# Side-chain edits in a minibinder against dTTP/UTP pyrophosphatase

The target is dTTP/UTP pyrophosphatase from Thermotogaceae.

Target sequence: MQPRLILASTSPRRRKLLKIFLKEFEIVDPQIPEIPESSAEETARKLSLLKALSVFERNPDAIVIGADTVVEIDGKILGKPENPNEAKQQLLTLSGRWHTVHTAVAVVNKLEVWQKHFVAKVKFRKVPNDFIDFYANNFSVGKAGSYGLQDLGAVFVEHIVGDPYVVIGLPIGELALYLKKKGWWNFETTREDDQSWF

Starting binder sequence: SLEDELRGRAATIIAKPYKEEKLPGFGELAEKITNDGEPVSPLKVLKRAIEYFKELKEETEDEDKGEVAEETYEELLELLEEYEEYKQ

Modelled complex:
């Protein structure tokens, strides 16, 4: 029997990423204040674990997965923009430059607490201001660093050093291997897919 | 079960001061109670959290934060004692 697995996140990206290999899991809103720390690593570690603990306290029979993703450039965290003008300024800051994406994942259950911090480096190409304006007005709000690799924001990205799933927001490779090692995922619980589009 | 209840209570006690924004620095706590990429047992998490809040209550200069740290420390100690009695 597959154990009770919960994703402590309302992120559509993380839900879609987890569905790549898990057939069934629950989604629970962690309902925590997302207050950053002084560094990107500390912020990602804090929020991933706090999300998982918050849901686990109400579901102590479950295996709870929390995650958090933070974008940083010049030692400064780029949070989620509140409006298109803020988003535009973040994208202009990132344009033509390398930046760092931090994702931490925490798994909390009755047997153990597990957490790992991951880093990817991303180079933006220089893109025309009209694309930046269009993207900022239509896609950026709600995204750390004002972009997503999984959507039209892919146009910004010239290079990635590291795992691209860290950039999207859930490093599913190591997470799947951890869950498999614990016996909480196996090929019988793998999501059935028709992959004939190749 | 009683063990599941004890584990849920530990998570509540640890998370509460940070969810209520009474203490900063959960990242330092998270680093103390986890091993990057390696699992940590619930009992070891509890013991490490106890040590963390013990140090925090003794070292912080902020009186209000010191009181929150002491309350958290005492709650975790009671939980550890409860757990150890259960295992008897």
């Amino acid at each position: 029997m597959q154990p009770r697995l919960i994703l402590a996140s309302t992120s559509p990206r993380r839900r879609k990423l987890l569905k790549i290999f898990l057939k069934e899991f629950e989604i629970v809103d962690p309902q925590i204040p997302e207050i950053p720390e002084s560094s990107a690593e500390e912020t990602a570690r804090k929020l991933s674990l706090l999300k998982a603990l918050s849901v686990f306290e109400r579901n102590p029979d479950a295996i709870v997965i929390g995650a958090d993703t933070v974008v940083e450039i010049d030692g400064k965290i780029l949070g989620k923009p509140e409006n298109p003008n803020e988003a535009k300024q973040q994208l202009l800051t990132l344009s033509g430059r390398w930046h760092t994406v931090h994702t931490a994942v925490a798994v909390v259950n009755k047997l153990e607490v597990w957490q790992k911090h991951f880093v990817a480096k991303v180079k933006f190409r220089k893109v025309p201001n009209d694309f930046i304006d269009f993207y900022a007005n239509n896609f950026s709000v709600g995204k750390a660093g004002s972009y997503g690799l999984q959507d039209l924001g892919a146009v910004f990205v010239e290079h990635i050093v590291g795992d691209p799933y860290v950039v999207i927001g859930l490093p599913i490779g190591e997470l799947a291997l951890y869950l498999k090692k614990k016996g909480w995922w196996n090929f019988e619980t793998t999501r059935e897919d028709d992959q004939s589009w190749f | 079960s009683l063990e599941d209840e004890l584990r849920g209570r530990a998570a509540t006690i640890i998370a509460k001061p940070y969810k209520e924004e009474k203490l900063p620095g959960f990242g330092e706590l998270a680093e103390k109670i986890t091993n990057d990429g390696e699992p940590v047992s619930p009992l070891k998490v509890l013991k490490r959290a106890i040590e963390y809040f013990k140090e925090l209550k003794e070292e912080t200069e902020d009186e209000d934060k010191g009181e929150v740290a002491e309350e958290t420390y005492e709650e975790l100690l009671e939980l550890l004692e409860e757990y150890e009695e259960y295992k008897q």

Every structure and binding outcome here comes from computation, not from experiment.

## Mutant 1: Lys19Tyr and Gly37Glu

Under Lys19Tyr and Gly37Glu, predicted affinity falls sharply, so the starting design remains the baseline. Binder Lys19, in helix 1, hydrogen-bonds to target Ser54 and forms a salt bridge with target Glu57. Binder Gly37, in a loop, hydrogen-bonds through its backbone to target Trp114 and Gln115. The mutant cannot be placed reliably on the target, and the effects of the two edits cannot be separated.

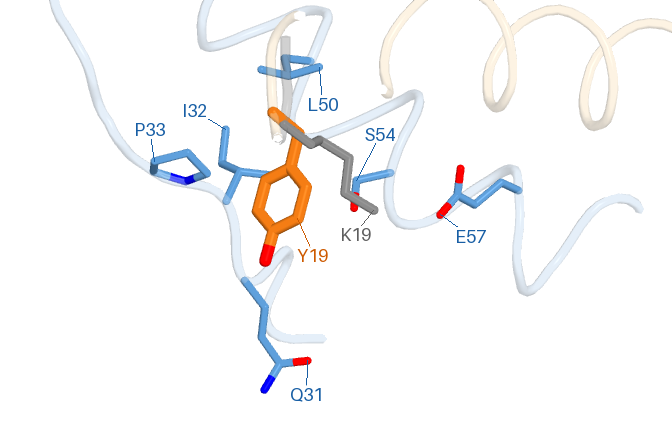
Lys19Tyr laid onto the baseline pose near target Ser54 and Glu57, with the old side chain gray, the new one orange and target residues blue. Here and below, any dashes link polar atoms that lie close in one sampled model; the text follows the consensus of the predictions, so the two can differ.

## Mutant 2: Ala30Leu

The Ala30Leu mutant is predicted to bind far worse than the baseline. Binder Ala30, in helix 2, only grazes target Arg45 and Leu49, and with leucine there, no dependable binding mode emerges. Light contact need not mean spare room: the larger side chain may hold the helix off the target.

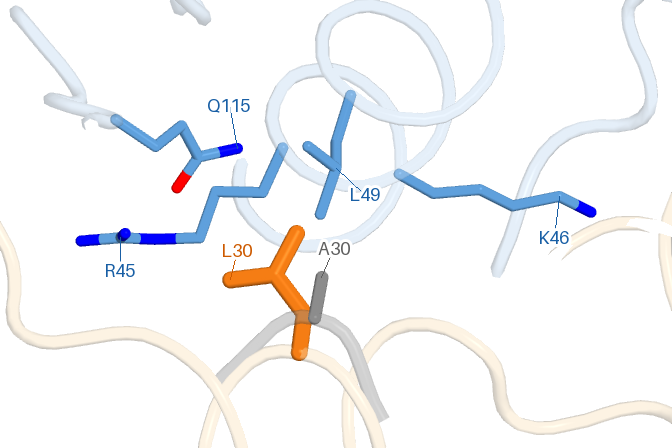
Ala30Leu beside target Arg45 and Leu49.

## Mutant 3: Phe26Trp

The Phe26Trp mutant's modelled affinity appears lower than the baseline's. From its loop, binder Phe26 rests against target Lys46, Leu49, Leu50 and Leu53, a largely hydrophobic helical face. Tryptophan leaves the binder's placement uncertain, perhaps because its double ring is too bulky for this spot.

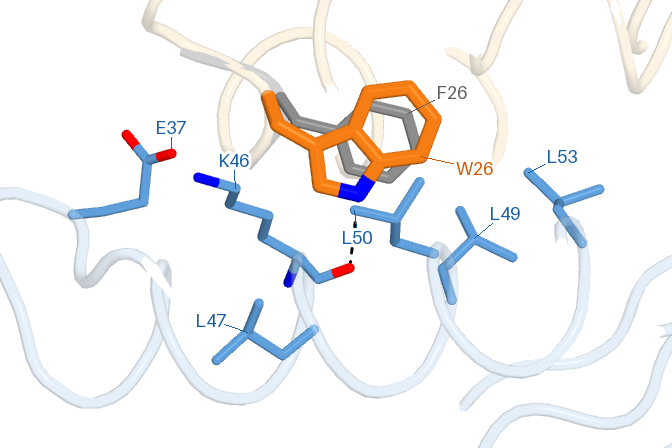
Phe26Trp with target Lys46, Leu49, Leu50 and Leu53.

## Mutant 4: Gly25Tyr

Under Gly25Tyr, computed affinity goes down, and the baseline stands. Binder Gly25 lies in the same loop, just within reach of target Glu37, and the mutant yields no trustworthy complex. So faint a contact explains little, though the loop may need glycine's small size or backbone freedom.

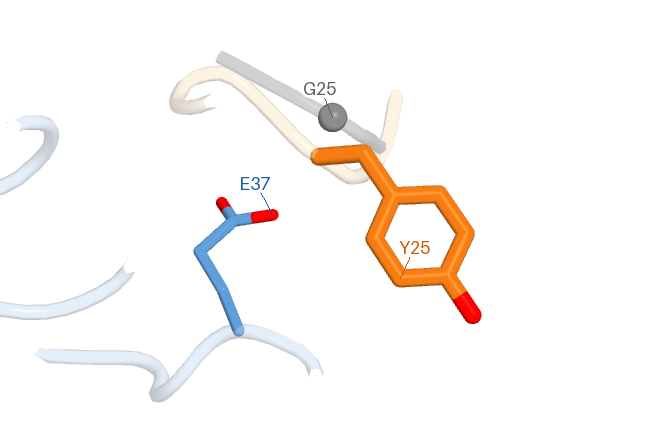
Gly25Tyr next to target Glu37.

## Mutant 5: Thr12Ala

The Thr12Ala mutant is predicted to bind far better and becomes the baseline. Binder Thr12, in helix 1, both touches and hydrogen-bonds to target Glu57; alanine keeps the contact without the bond. Along the same helix, binder Ala11 now meets target Leu53, and binder Lys19 meets target Ile32. The smaller side chain plausibly lets the helix seat better, which can outweigh a hydrogen bond for which water competes.

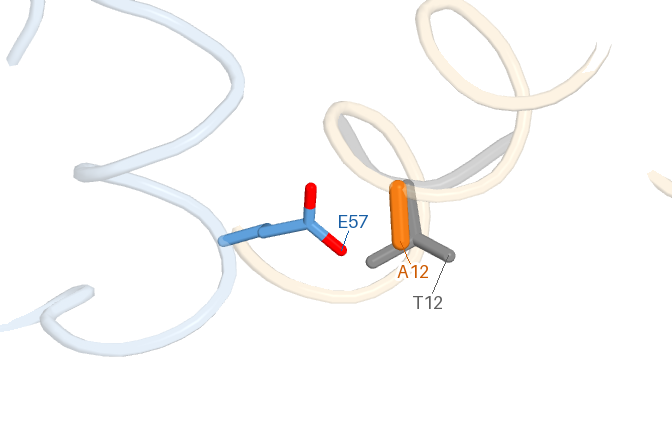
Thr12Ala facing target Glu57.

## Mutant 6: Lys19Met

With Lys19Met, modelled affinity looks far lower than the baseline's. Binder Lys19 lies against target Ile32 and Ser54 and pairs with target Glu57. Methionine keeps that packing and adds target Pro33 and Leu50, but it cannot form the salt bridge. Elsewhere, binder Glu31 nears the similarly charged target Glu42, and binder Pro42 leaves target Glu112. The charge at position 19 seems to matter more than extra hydrophobic contact.

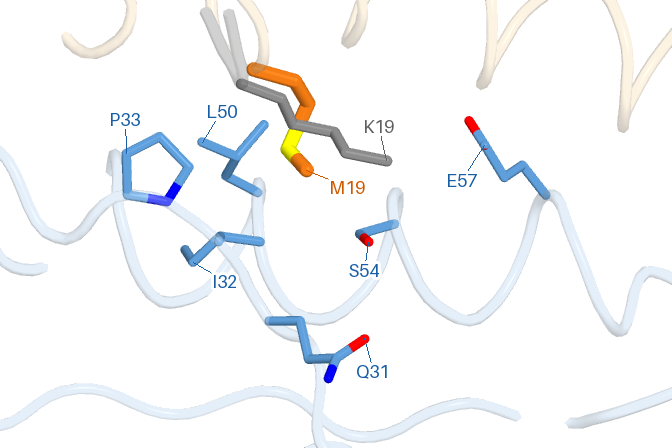
Lys19Met among target Ile32, Pro33, Leu50, Ser54 and Glu57.

## Mutant 7: Arg7Leu

Under Arg7Leu, predicted affinity rises greatly, and the edit joins Thr12Ala in the baseline. Binder Arg7, in helix 1, leans on target Phe56 and Lys110 and hydrogen-bonds to the latter's backbone. Leucine keeps target Phe56 and reaches target Val113, while binder Asp4 takes up contact with target Lys110. A branched hydrocarbon probably suits this nonpolar patch better than a charged group that is costly to strip of water. The gain comes even though binder Ala11 and Pro42 part from target Glu57 and Glu112, respectively.

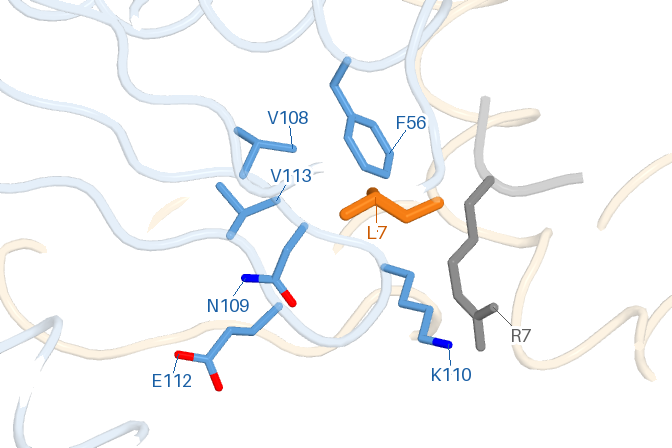
Arg7Leu with target Phe56, Lys110 and Val113.

## Mutant 8: Gly37Ser

The Gly37Ser mutant is expected to bind far worse than the baseline. The backbone of binder Gly37 hydrogen-bonds to Trp114 and Gln115 on a target strand, whereas serine holds no lasting contact. Neighboring binder Asp36 also loses its bond to the backbone of target His117. Glycine adopts backbone angles that strain other residues, so even a small side chain may distort or crowd this loop.

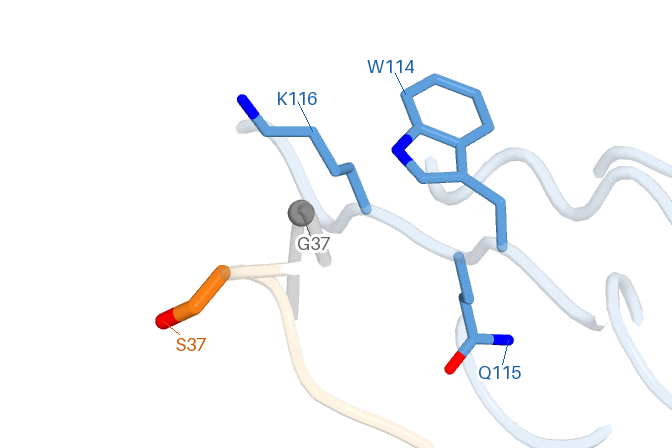
Gly37Ser alongside target Trp114, Gln115 and Lys116.

## Mutant 9: Asp4Glu and Gly8Glu

With Asp4Glu and Gly8Glu, both in helix 1, computed affinity seems about the same as the baseline's, and neither edit is kept. At binder position 4, contact with target Lys110 fades. Binder position 8, formerly just brushing target Phe56 and Glu57, now rests on target Pro60. The changes may each be minor, or they may cancel.

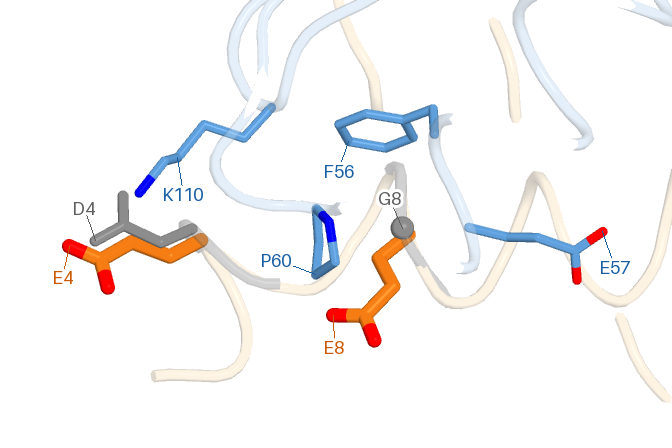
Asp4Glu and Gly8Glu near target Phe56, Glu57, Pro60 and Lys110.

## Mutant 10: Asp36Gly

Under Asp36Gly, modelled affinity drops below the baseline's. Binder Asp36, in a loop, sits against target Arg45 and Lys116, forms a salt bridge with that arginine and hydrogen-bonds to the backbone of target His117. Glycine retains none of this, and binder Ile33 slips off target Leu49. New contacts elsewhere, including a backbone hydrogen bond from binder Gly25 to target Glu37, apparently fail to compensate.

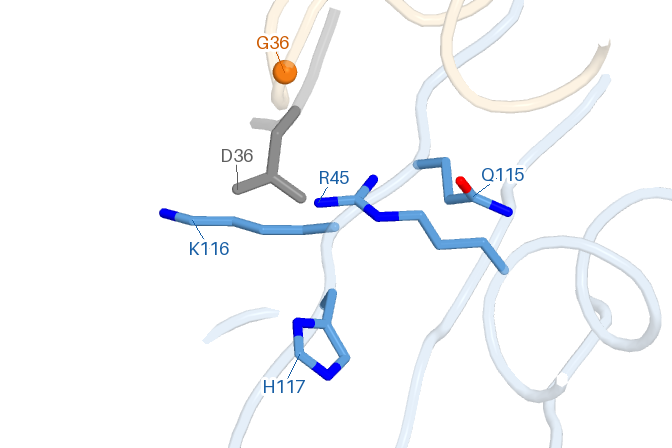
Asp36Gly with target Arg45, Lys116 and His117.

## Mutant 11: Asp36Leu

The Asp36Leu mutant is predicted to bind worse than the baseline. Leucine fits against target Arg45, Gln115, Lys116 and His117, but supplies neither aspartate's salt bridge nor its hydrogen bond. Since removing the side chain and making it nonpolar both fall short, the carboxylate is probably what this site rewards.

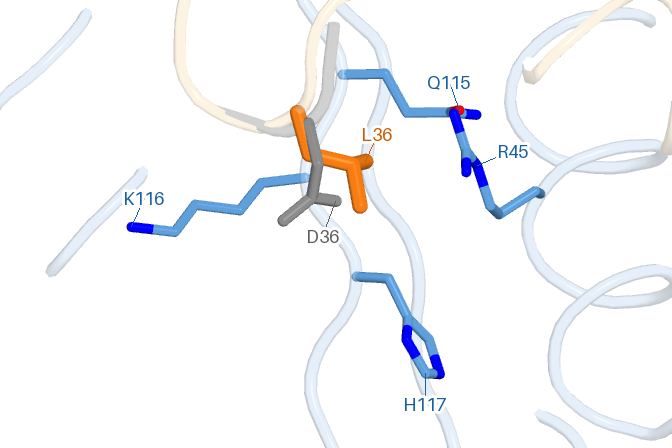
Asp36Leu with target Arg45, Gln115, Lys116 and His117.

## Mutant 12: Ser41Lys

The Ser41Lys mutant's computed affinity appears level with the baseline's, and serine stays. Binder Ser41, in the loop before helix 3, skims target Leu111. Lysine also skims target Glu112 but forms no salt bridge, suggesting that a nearby opposite charge is not enough.

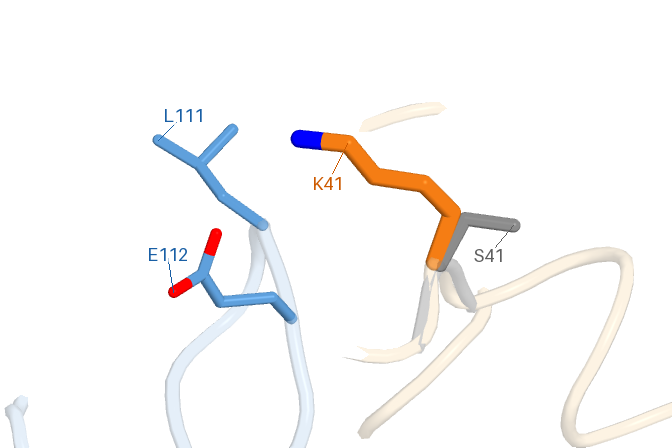
Ser41Lys near target Leu111 and Glu112.

## Mutant 13: Phe26Tyr

Under Phe26Tyr, predicted affinity falls steeply, leaving the baseline unchanged. Both residues lie against target Lys46, Leu49 and Leu50 and make a backbone hydrogen bond to target Glu37, so local contacts do not explain the loss. Farther off, binder Tyr18 loses its packing against target Leu50, as does binder Lys19 against target Ser54. Together with the tryptophan result, this hints that the site resists anything larger than phenylalanine.

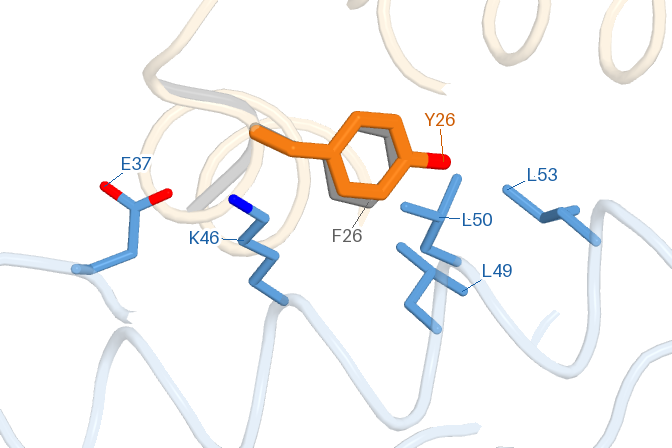
Phe26Tyr with target Glu37, Lys46, Leu49 and Leu50.

## Mutant 14: Ala15Val and Phe26Pro

The mutant carrying Ala15Val and Phe26Pro is predicted to bind better, and both edits enter the baseline. In helix 1, binder Ala15 scarcely reaches target Leu50, while valine settles against target Leu53 and Ser54. Binder Pro26 gives up the aromatic packing and only brushes target Glu37 and Lys46, and binder Ala30 now presses on target Arg45. Valine may fill a gap and proline may stiffen the loop, but neither edit is tested alone, so the credit belongs to the pair.

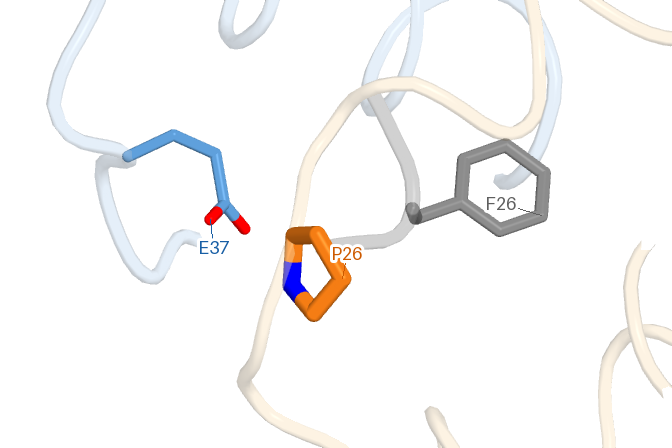
Phe26Pro near target Glu37, with the previous binder laid onto the new pose.

## Mutant 15: Glu21Asn

With Glu21Asn, modelled affinity seems much the same as the baseline's, and the edit is not carried forward. Binder Glu21, in a loop, rests on target Pro33 and Ile35, whereas asparagine keeps only a glancing contact with the isoleucine. This packing between loops probably contributes little.

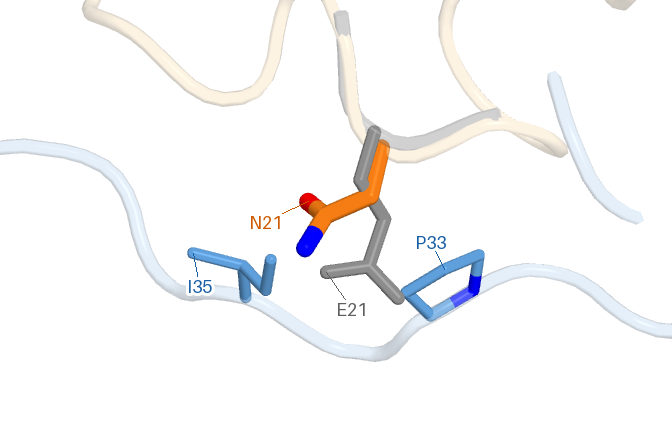
Glu21Asn beside target Pro33 and Ile35.

## Mutant 16: Tyr18Glu and Glu31Leu

Under Tyr18Glu and Glu31Leu, computed affinity goes down, and the baseline holds. In helix 1, binder Glu18 keeps tyrosine's contact with target Leu50 and adds a salt bridge to target Lys46. In helix 2, binder Leu31 removes a negative charge near target Glu41 and Glu42, and lies against target Glu42 and Arg45. These contacts look favorable and do not account for the result, which cannot be assigned to either edit alone.

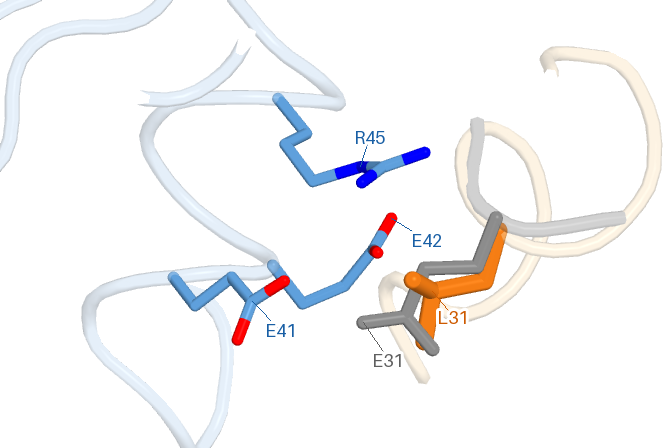
Glu31Leu with target Glu41, Glu42 and Arg45.

## What the target asks of a binder

The best design by prediction is mutant 14, which carries Arg7Leu, Thr12Ala, Ala15Val and Phe26Pro. It ranks far above the start, and its interface is modelled with confidence.

Final binder sequence: SLEDELLGRAAAIIVKPYKEEKLPGPGELAEKITNDGEPVSPLKVLKRAIEYFKELKEETEDEDKGEVAEETYEELLELLEEYEEYKQ

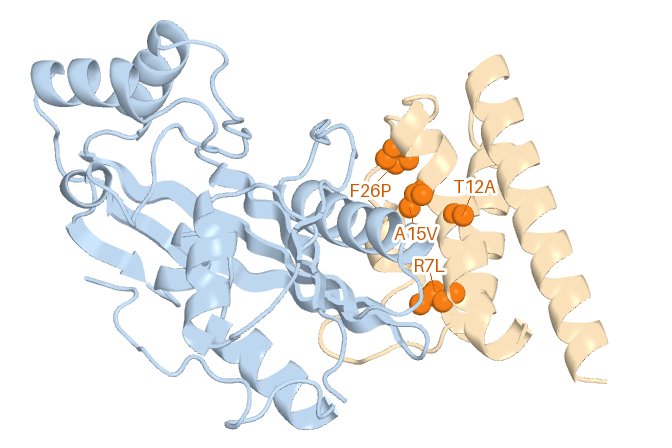
The final complex, with the target pale blue, the binder pale orange and the side chains that differ from the start as orange spheres.

Along the binder's first helix, the predictions favor a close nonpolar fit: leucine at position 7 against target Phe56, Val108 and Val113, and a small alanine at 12 against target Glu57. Valine at 15, facing target Leu53 and Ser54, is favored in combination with proline at 26.

They also favor charges that pair directly, namely binder Lys19 with target Glu57 and binder Asp36 with target Arg45. Glycine is preferred at binder position 37, where the loop backbone hydrogen-bonds to a target strand.

The changes tried at binder positions 4 and 8 together, at 21 and at 41 make little predicted difference. The edits to avoid, on these predictions, are those that add bulk at binder Gly25, Ala30 or Gly37, put a ring larger than phenylalanine's at 26, or trade the charge at 19 or 36 for hydrophobic contact.